# Minibinder mutations against Internalin A

The target is Internalin A from Oscillatoriaceae, possibly a single domain of it.

Target sequence: MKTLVLSVNKINDISPLSNLTQLIRLDVGDNNISDISSLSNLTQLADLNLEANKVSDISPLSTLTQLTKLKLGANEIRDIGALFALTQLTVLDLRYNPIEQKICPLANQSICEF

Starting binder: QFVFSGEVAGFRFRIEPDEDVTEEEFDEILDAISEIALRRNRDASKRDRRELELILDRARRRFLLFRQ

Modelled complex:
């Protein structure tokens, strides 16, 4: 298991993580992150916690098809269409986001928490 | 099971590598932690920077012992 926890640190720049392609679990919750483009290469991630950040554009997550747990609560997300390919999710926390259409993009609609 | 936690000047981290993590991969994790910490607090004192280097060195030494 390759786990890194950086929660509650007032971090805004996570670009140094872009080459840690072996990470399985990443917790960067409760920071000041808005740009998550650096995460698109971390394709082995199974668990990702971005809770309580300033994220709005989640398109970088569309490549993370190994994700089983994704926490996006308390961000600034309006459009969740990028998540349609994340078919292995068993936990998807979307609570406290200004989502325009609360329609789960996954086959199992019960996974999405709005 | 290897777990290392560190804290310097309110910046904290935890690393949990498994047995298949190489020394090089572990060093890459430590380098990323160091760079994030420095970018987050560009006003860090020389004492805080030295303390961060020492904590990361301790993490590396403990990892080398673990993989034996």
């Amino acid at each position: 298991m390759k786990t890194l926890v950086l929660s509650v640190n007032k971090i805004n720049d996570i670009s140094p993580l872009s080459n840690l392609t072996q990470l399985i679990r990443l917790d960067v919750g409760d920071n000041n992150i808005s740009d998550i483009s650096s995460l698109s290469n971390l394709t082995q991630l199974a668990d990702l916690n971005l809770e309580a950040n300033k994220v709005s554009d989640i398109s970088p997550l569309s490549t993370l098809t190994q994700l089983t747990k994704l926490k996006l609560g308390a961000n600034e997300i309006r459009d969740i269409g990028a998540l349609f390919a994340l078919t292995q999710l068993t936990v998807l926390d979307l609570r406290y986001n200004p989502i325009e259409q609360k329609i789960c993009p996954l086959a199992n609609q019960s996974i999405c928490e709005f | 099971q290897f777990v290392f936690s560190g804290e310097v000047a309110g910046f904290r981290f935890r690393i949990e590598p498994d047995e298949d993590v190489t020394e090089e991969e572990f060093d890459e994790i430590l380098d990323a932690i160091s760079e994030i910490a420095l970018r987050r607090n560009r006003d860090a004192s020389k004492r805080d920077r030295r303390e961060l280097e020492l904590i990361l060195d301790r993490a590396r030494r403990r990892f080398l012992l673990f993989r034996q």

Every structure and binding outcome here is a computed prediction, and none has been measured.

## The binder's second strand and first helix

Q: The binder's Arg12, on its second strand, hydrogen-bonds through its backbone to the target's Asn9. What happens to predicted binding with Arg12Lys?

A: It stays about level, and the starting design remains the best so far. Lysine keeps the bond and the positive charge, which probably explains the tolerance.

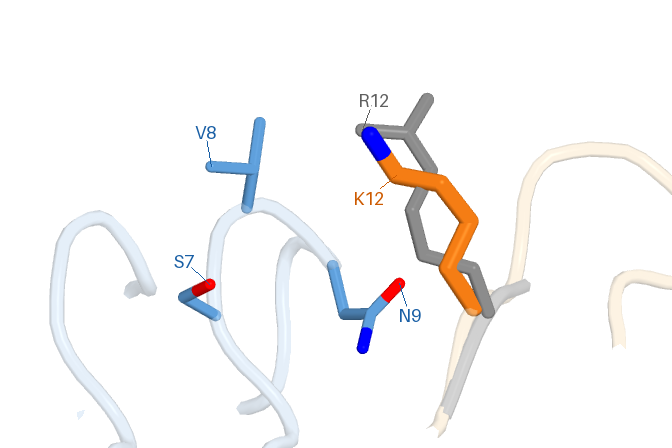
Arg12Lys near the target's Ser7, Val8 and Asn9, with the old side chain gray, the new one orange and target residues blue. Here and below, any dashes link polar atoms that lie close in one sampled model; some don't hold up in repeat predictions, and the text doesn't count them.

Q: On the binder's first helix, Ile33 rests against the target's Leu4 and Glu35 against its Pro16. Is predicted binding lower or higher after Ile33Leu + Glu35Asp?

A: Lower, so both are dropped. Both contacts survive, Leu33 also reaches the target's Leu6, and the binder's Arg39 settles against the target's Asp13. Aspartate generally suits a helix less well than glutamate, but either mutation could be responsible.

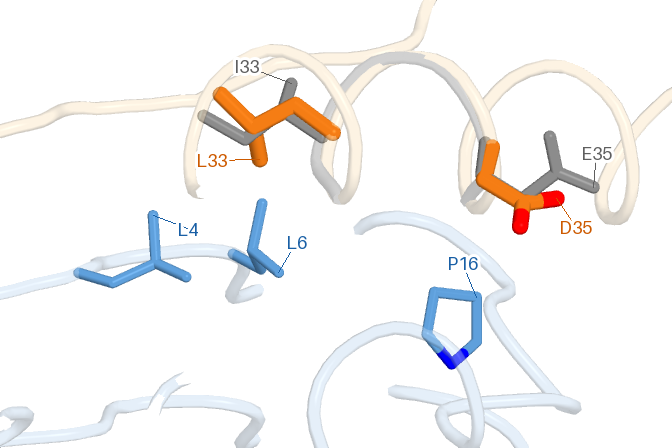
Ile33Leu + Glu35Asp with the target's Leu4, Leu6 and Pro16.

Q: The binder's strand residue Ile15 only grazes the target's Thr3 and Leu4. Does Ile15Leu hurt predicted binding?

A: No, it is essentially unchanged, and the mutation is not kept. Leucine grazes the same residues, so this light contact seems to accept either hydrophobic shape.

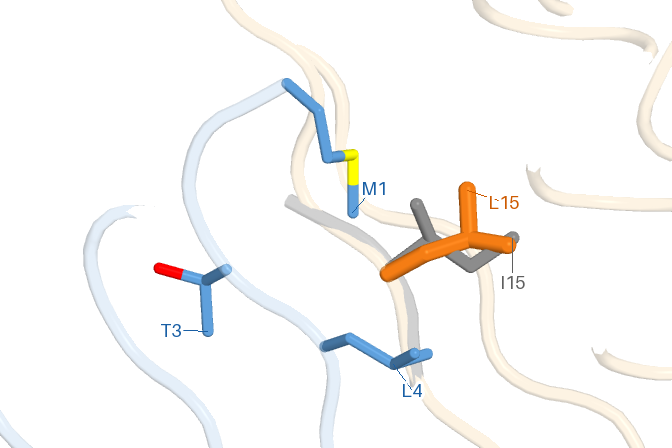
Ile15Leu with the target's Met1, Thr3 and Leu4.

Q: The binder's Gly10, in a loop, brushes the target's Asn9, while Arg14 pairs backbones with the target's Val5 and lies against it. What happens to predicted binding with Gly10Ser + Arg14Leu?

A: It deteriorates sharply, and the pair is discarded. Leu14 keeps both Val5 interactions and Ser10 brushes the target's Val8 and Asn9, but the binder's Glu16 stops packing against the target's Thr3. The loop may need glycine's flexibility, or position 14 may prefer arginine.

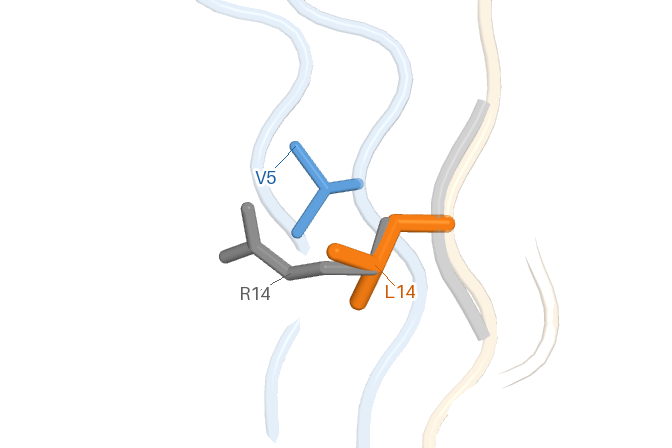
Arg14Leu beside the target's Val5.

Q: From the binder's helix, Glu25 hydrogen-bonds to the target's Gln22 and Arg40 to the backbone of its Asn9. Is predicted binding lower or higher after Glu25Leu + Arg40His?

A: Much lower, and neither is kept. Leu25 can only lean on Gln22, while His40 bonds to the backbones of Asn9 and Lys10 and touches Lys10. Putting a greasy side chain against a polar partner may be the cost, although the histidine could contribute.

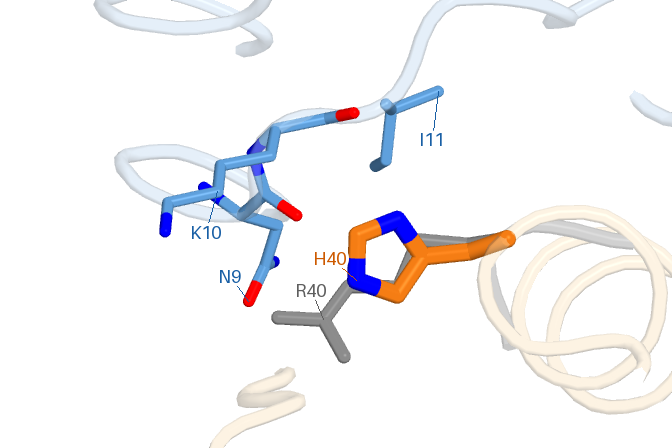
Arg40His with the target's Asn9, Lys10 and Ile11.

Q: The binder's Arg12 makes its backbone bond to Asn9, and its small helix residue Ala32 nestles against the target's Pro16 and Leu20. Does Arg12Phe + Ala32Ile hurt predicted binding?

A: Yes, and the pair is dropped. Phe12 keeps the backbone bond and Ile32 adds the target's Leu17. Elsewhere, the binder's Asp18 loses backbone pairing with Met1, Val21 leaves Lys2 and Ile29 leaves Leu20, suggesting that added bulk shifts the binder.

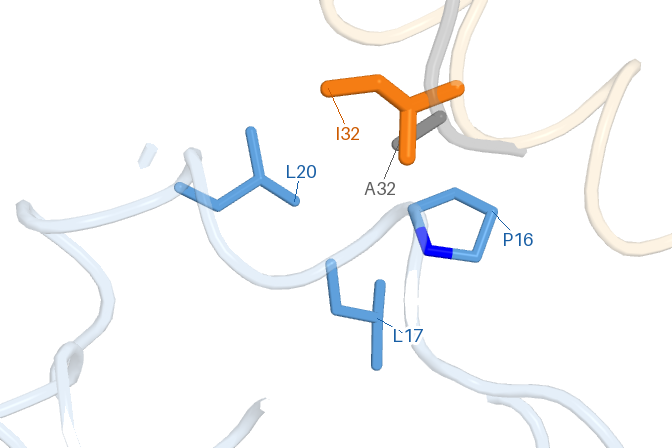
Ala32Ile with the target's Pro16, Leu17 and Leu20.

## The strand pairing and the surface around the target's Leu20

Q: The binder's Glu16 pairs backbones with the target's Thr3 and packs against it. What happens to predicted binding with Glu16Val?

A: It deteriorates, so glutamate stays. Valine generally suits strands and preserves both interactions, leaving the drop unexplained by the contacts.

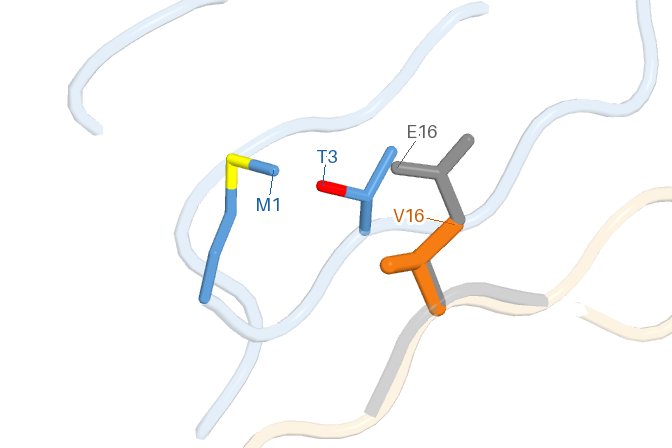
Glu16Val near the target's Met1 and Thr3.

Q: The binder's strand residue Phe11 covers the target's Asn9 and Ile11, and its loop residue Asp20 forms a salt bridge with the target's Lys2. Is predicted binding lower or higher after Phe11Trp + Asp20Ser?

A: Far lower, and both are discarded. Trp11 keeps Asn9 but loses Ile11, and neutral Ser20 hardly reaches Lys2. A hydrophobic contact and a charge pair disappear together, and either loss could matter.

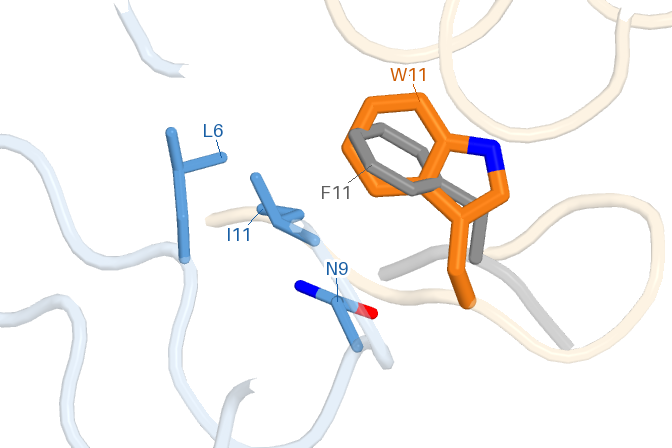
Phe11Trp with the target's Leu6, Asn9 and Ile11.

Q: Return to the binder's Ala32, against the target's Pro16 and Leu20. Does Ala32Ile alone hurt predicted binding?

A: Yes, so alanine stays. Isoleucine again reaches Leu17, and the binder again loses its Asp18–Met1 pairing and its Val21–Lys2 and Ile29–Leu20 contacts. New ones form, including a backbone bond from its Glu16 to the target's Lys2. Isoleucine is enough to cause those losses, probably by wedging the helix out of position.

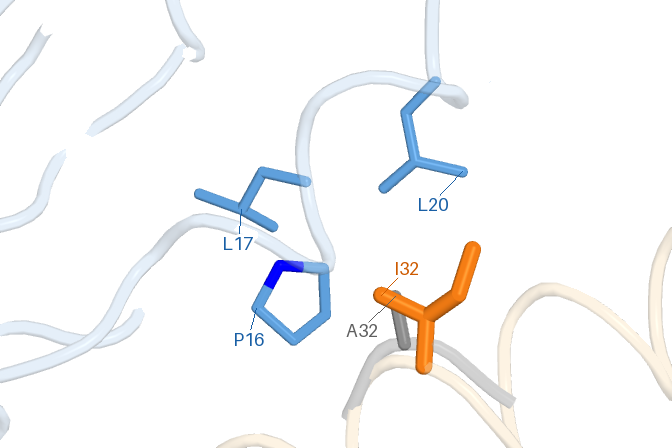
Ala32Ile as a single mutation, with the target's Pro16, Leu17 and Leu20.

Q: The binder's Glu16 lies paired with the target's Thr3. What happens to predicted binding when Glu16Arg reverses its charge?

A: It deteriorates, and the mutation is dropped. The pairing and packing persist, so the contacts again offer no explanation. A long polar side chain is apparently not sufficient here.

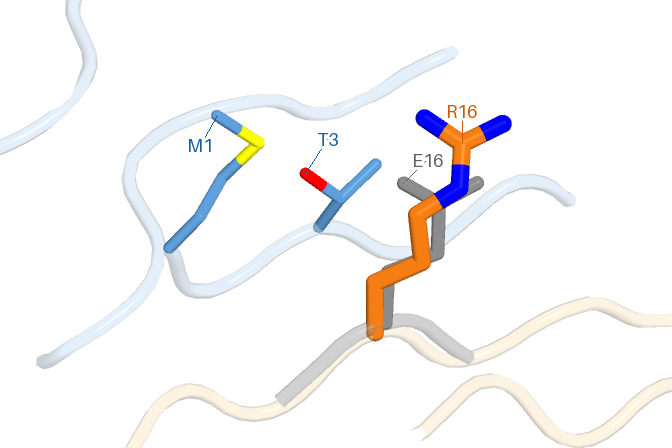
Glu16Arg near the target's Met1 and Thr3.

Q: The binder's helix residue Glu28 skims the target's Asn19 and Leu20. Is predicted binding lower or higher after Glu28Trp?

A: Neither; it is essentially the same, and the starting design still leads. Even the large ring only skims Leu20, suggesting that this position is too peripheral to add much.

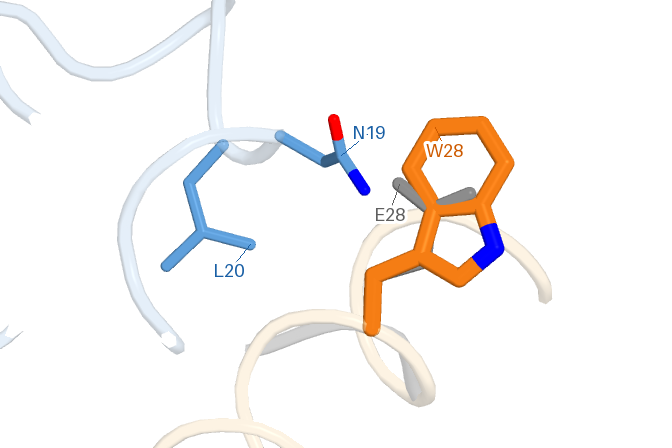
Glu28Trp near the target's Asn19 and Leu20.

## Around the target's first residues

Q: The binder's loop residue Asp18 pairs backbones with the target's Met1, makes another hydrogen bond to that backbone and packs against the residue. Does Asp18Val hurt predicted binding?

A: Yes, so aspartate stays. Valine retains the packing but neither hydrogen bond. A polar side chain probably helps hold this loop where its backbone can meet Met1.

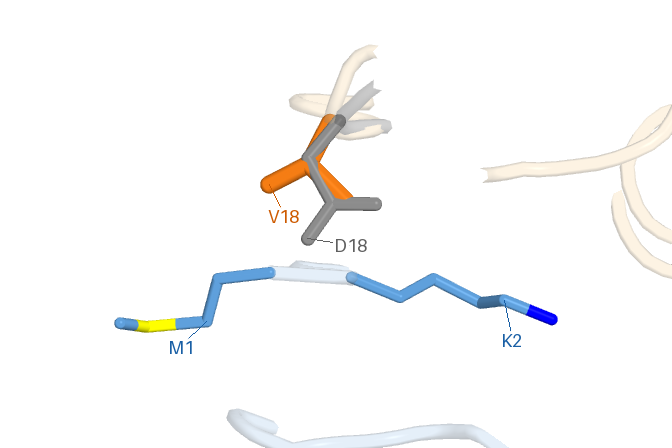
Asp18Val with the target's Met1 and Lys2.

Q: What happens to predicted binding if the binder's Glu16, paired with the target's Thr3, is shortened by Glu16Asp?

A: It deteriorates, and glutamate stays again. The contacts are unchanged, as with valine and arginine. Glutamate's length and charge may matter in combination, though no contact shows why.

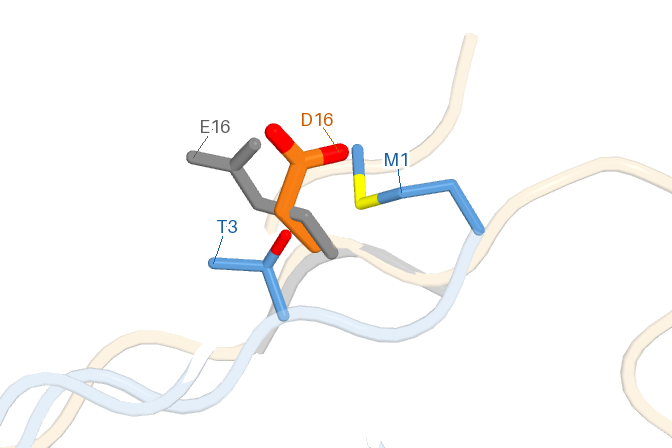
Glu16Asp near the target's Met1 and Thr3.

Q: The binder's Pro17, at the end of the second strand, makes only glancing contact with the target's Met1. Is predicted binding lower or higher after Pro17Val?

A: Higher, and this becomes the best design so far. Val17 packs against the target's Lys2. Valine favors strands and has the backbone NH that proline lacks, so it may steady the strand's end while meeting lysine's hydrocarbon stem.

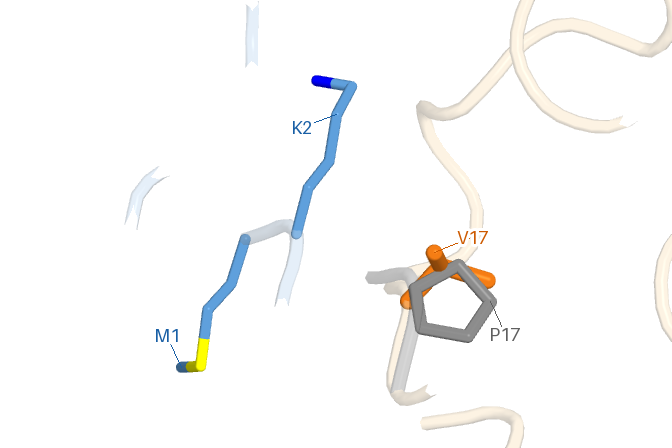
Pro17Val with the target's Met1 and Lys2.

## The helix and its neighboring loops

Q: With Val17 in place, the binder's loop residue Val21 touches the target's Lys2, and Arg40 touches the target's Asn9 and bonds to its backbone. Does Val21Ala + Arg40Ala hurt predicted binding?

A: No, it helps, and both mutations join the best design so far. Ala21 scarcely reaches Lys2, Ala40 trades Asn9 for the target's Ile11, and the binder's Phe11 gains the target's Leu6. Smaller side chains may allow a closer hydrophobic fit, but neither mutation can be credited alone.

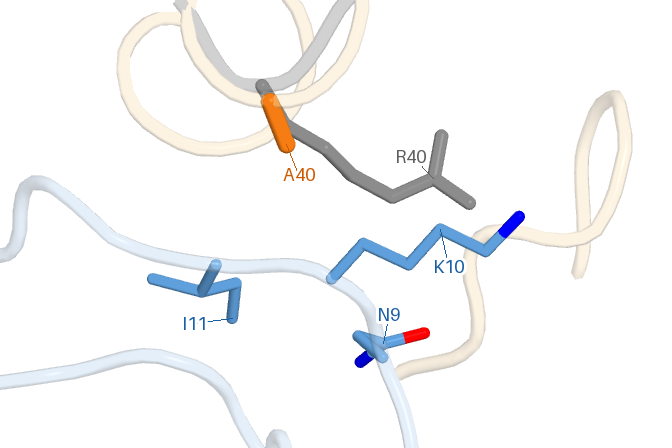
Arg40Ala with the target's Asn9, Lys10 and Ile11.

Q: The binder's helix residue Ile36 sits against the target's Ile11, Pro16 and Leu17, while Asn41, in the following loop, has no lasting target contact. What happens to predicted binding with Ile36Thr + Asn41Val?

A: It stays about level, and the pair is not adopted. Thr36 keeps only Ile11, and Val41 finds no steady partner. The binder's Ile29 also leaves Leu20 and its Ala32 leaves Pro16, so the contacts do not explain the level result.

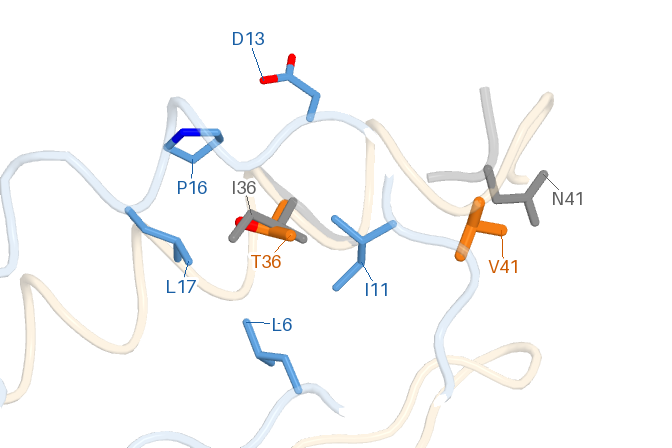
Ile36Thr + Asn41Val with the target's Leu6, Ile11, Asp13, Pro16 and Leu17.

Q: The binder's Glu28 skims the target's Asn19 and Leu20, and Ile36 sits against its Ile11, Pro16 and Leu17. Is predicted binding lower or higher after Glu28Gln + Ile36Thr?

A: Neither, so the best design so far stands. Gln28 skims the same residues, and the helix sheds the same contacts as in the previous trial. Threonine thus seems tolerated in both pairings, perhaps because it retains a branched shape against Ile11.

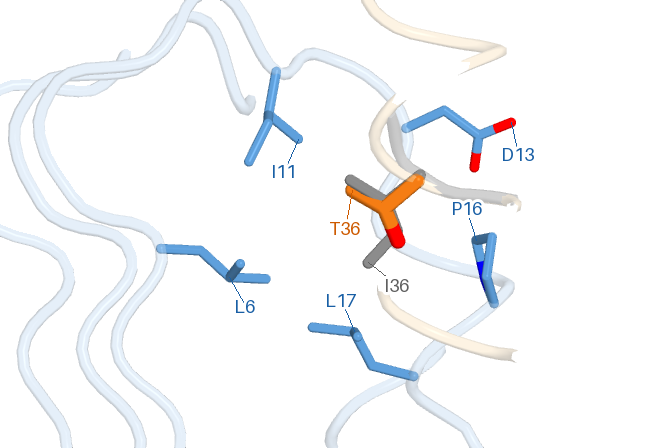
Ile36Thr with the target's Leu6, Ile11, Asp13, Pro16 and Leu17.

Q: The binder's Arg14 pairs with and packs against the target's Val5, and Ala21 just brushes the target's Lys2. Does Arg14His + Ala21Pro hurt predicted binding?

A: Yes, and both are dropped. His14 keeps the Val5 interactions and Pro21 packs against Lys2. The binder's Glu25, however, gives up the packing and salt bridge it has with Lys2 in the best design so far, and bonds to Gln22 instead. That exchange may be the cost, although losing Arg14 could also count.

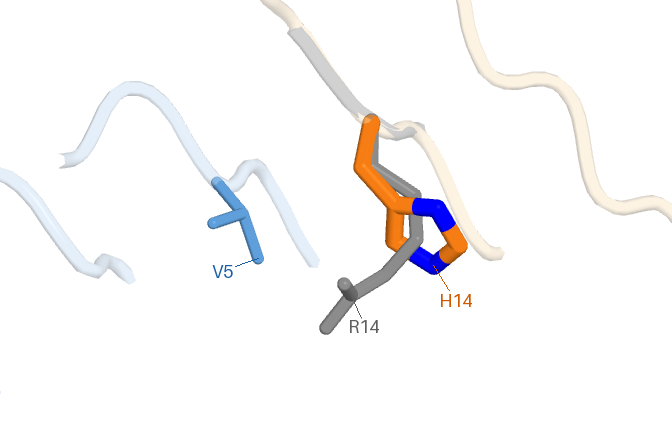
Arg14His beside the target's Val5.

## The whole interface

The best design overall carries Pro17Val + Val21Ala + Arg40Ala. It is predicted to bind better than the starting design, with a confidently modelled interface.

Its sequence: QFVFSGEVAGFRFRIEVDEDATEEEFDEILDAISEIALRANRDASKRDRRELELILDRARRRFLLFRQ

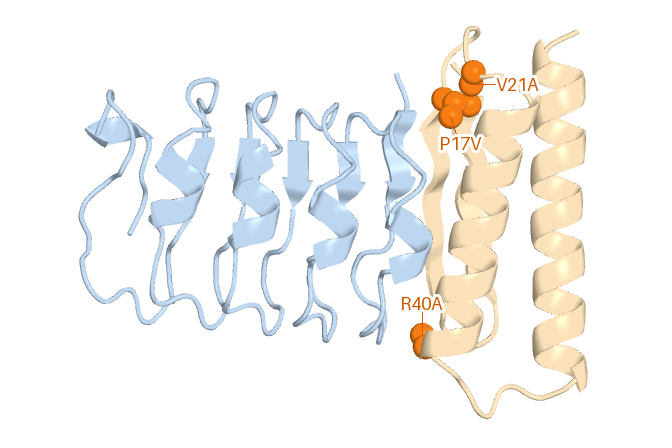
The final complex, with the target pale blue, the binder pale orange and side chains that differ from the start as orange spheres.

The predictions favor a binder strand laid along the target's first residues, with binder positions 14, 16 and 18 pairing with Val5, Thr3 and Met1, and position 12 bonding to Asn9. Side chains matter even where the backbone makes the bonds. Glutamate is preferred at 16, aspartate at 18 and valine over proline at 17, while 12 accepts lysine. Arg14 is prudent to keep, though it is only ever replaced alongside another mutation. Around the target's Lys2, the best model places Val17, a small Ala21 and two acidic partners, Asp20 and Glu25.

On the hydrophobic surface, the favored design sets Phe11 against the target's Leu6 and Ile11, Ile33 against Leu4 and Ile29 against Leu20. Small alanines at 32 and 40 flank Ile36, which covers the target's Ile11, Pro16 and Leu17 but appears to tolerate threonine. The binder's Arg39 adds a salt bridge to the target's Asp13 and a hydrogen bond to its Ser15.

The predictions argue against isoleucine at 32, valine at 18, and valine, arginine or aspartate at 16. Less certainly, they discourage replacing Gly10, enlarging Phe11 or removing the acids at 20 and 25. Extra contact at one position is worth little in these models if it disturbs the strand pairing or the charge pairs elsewhere.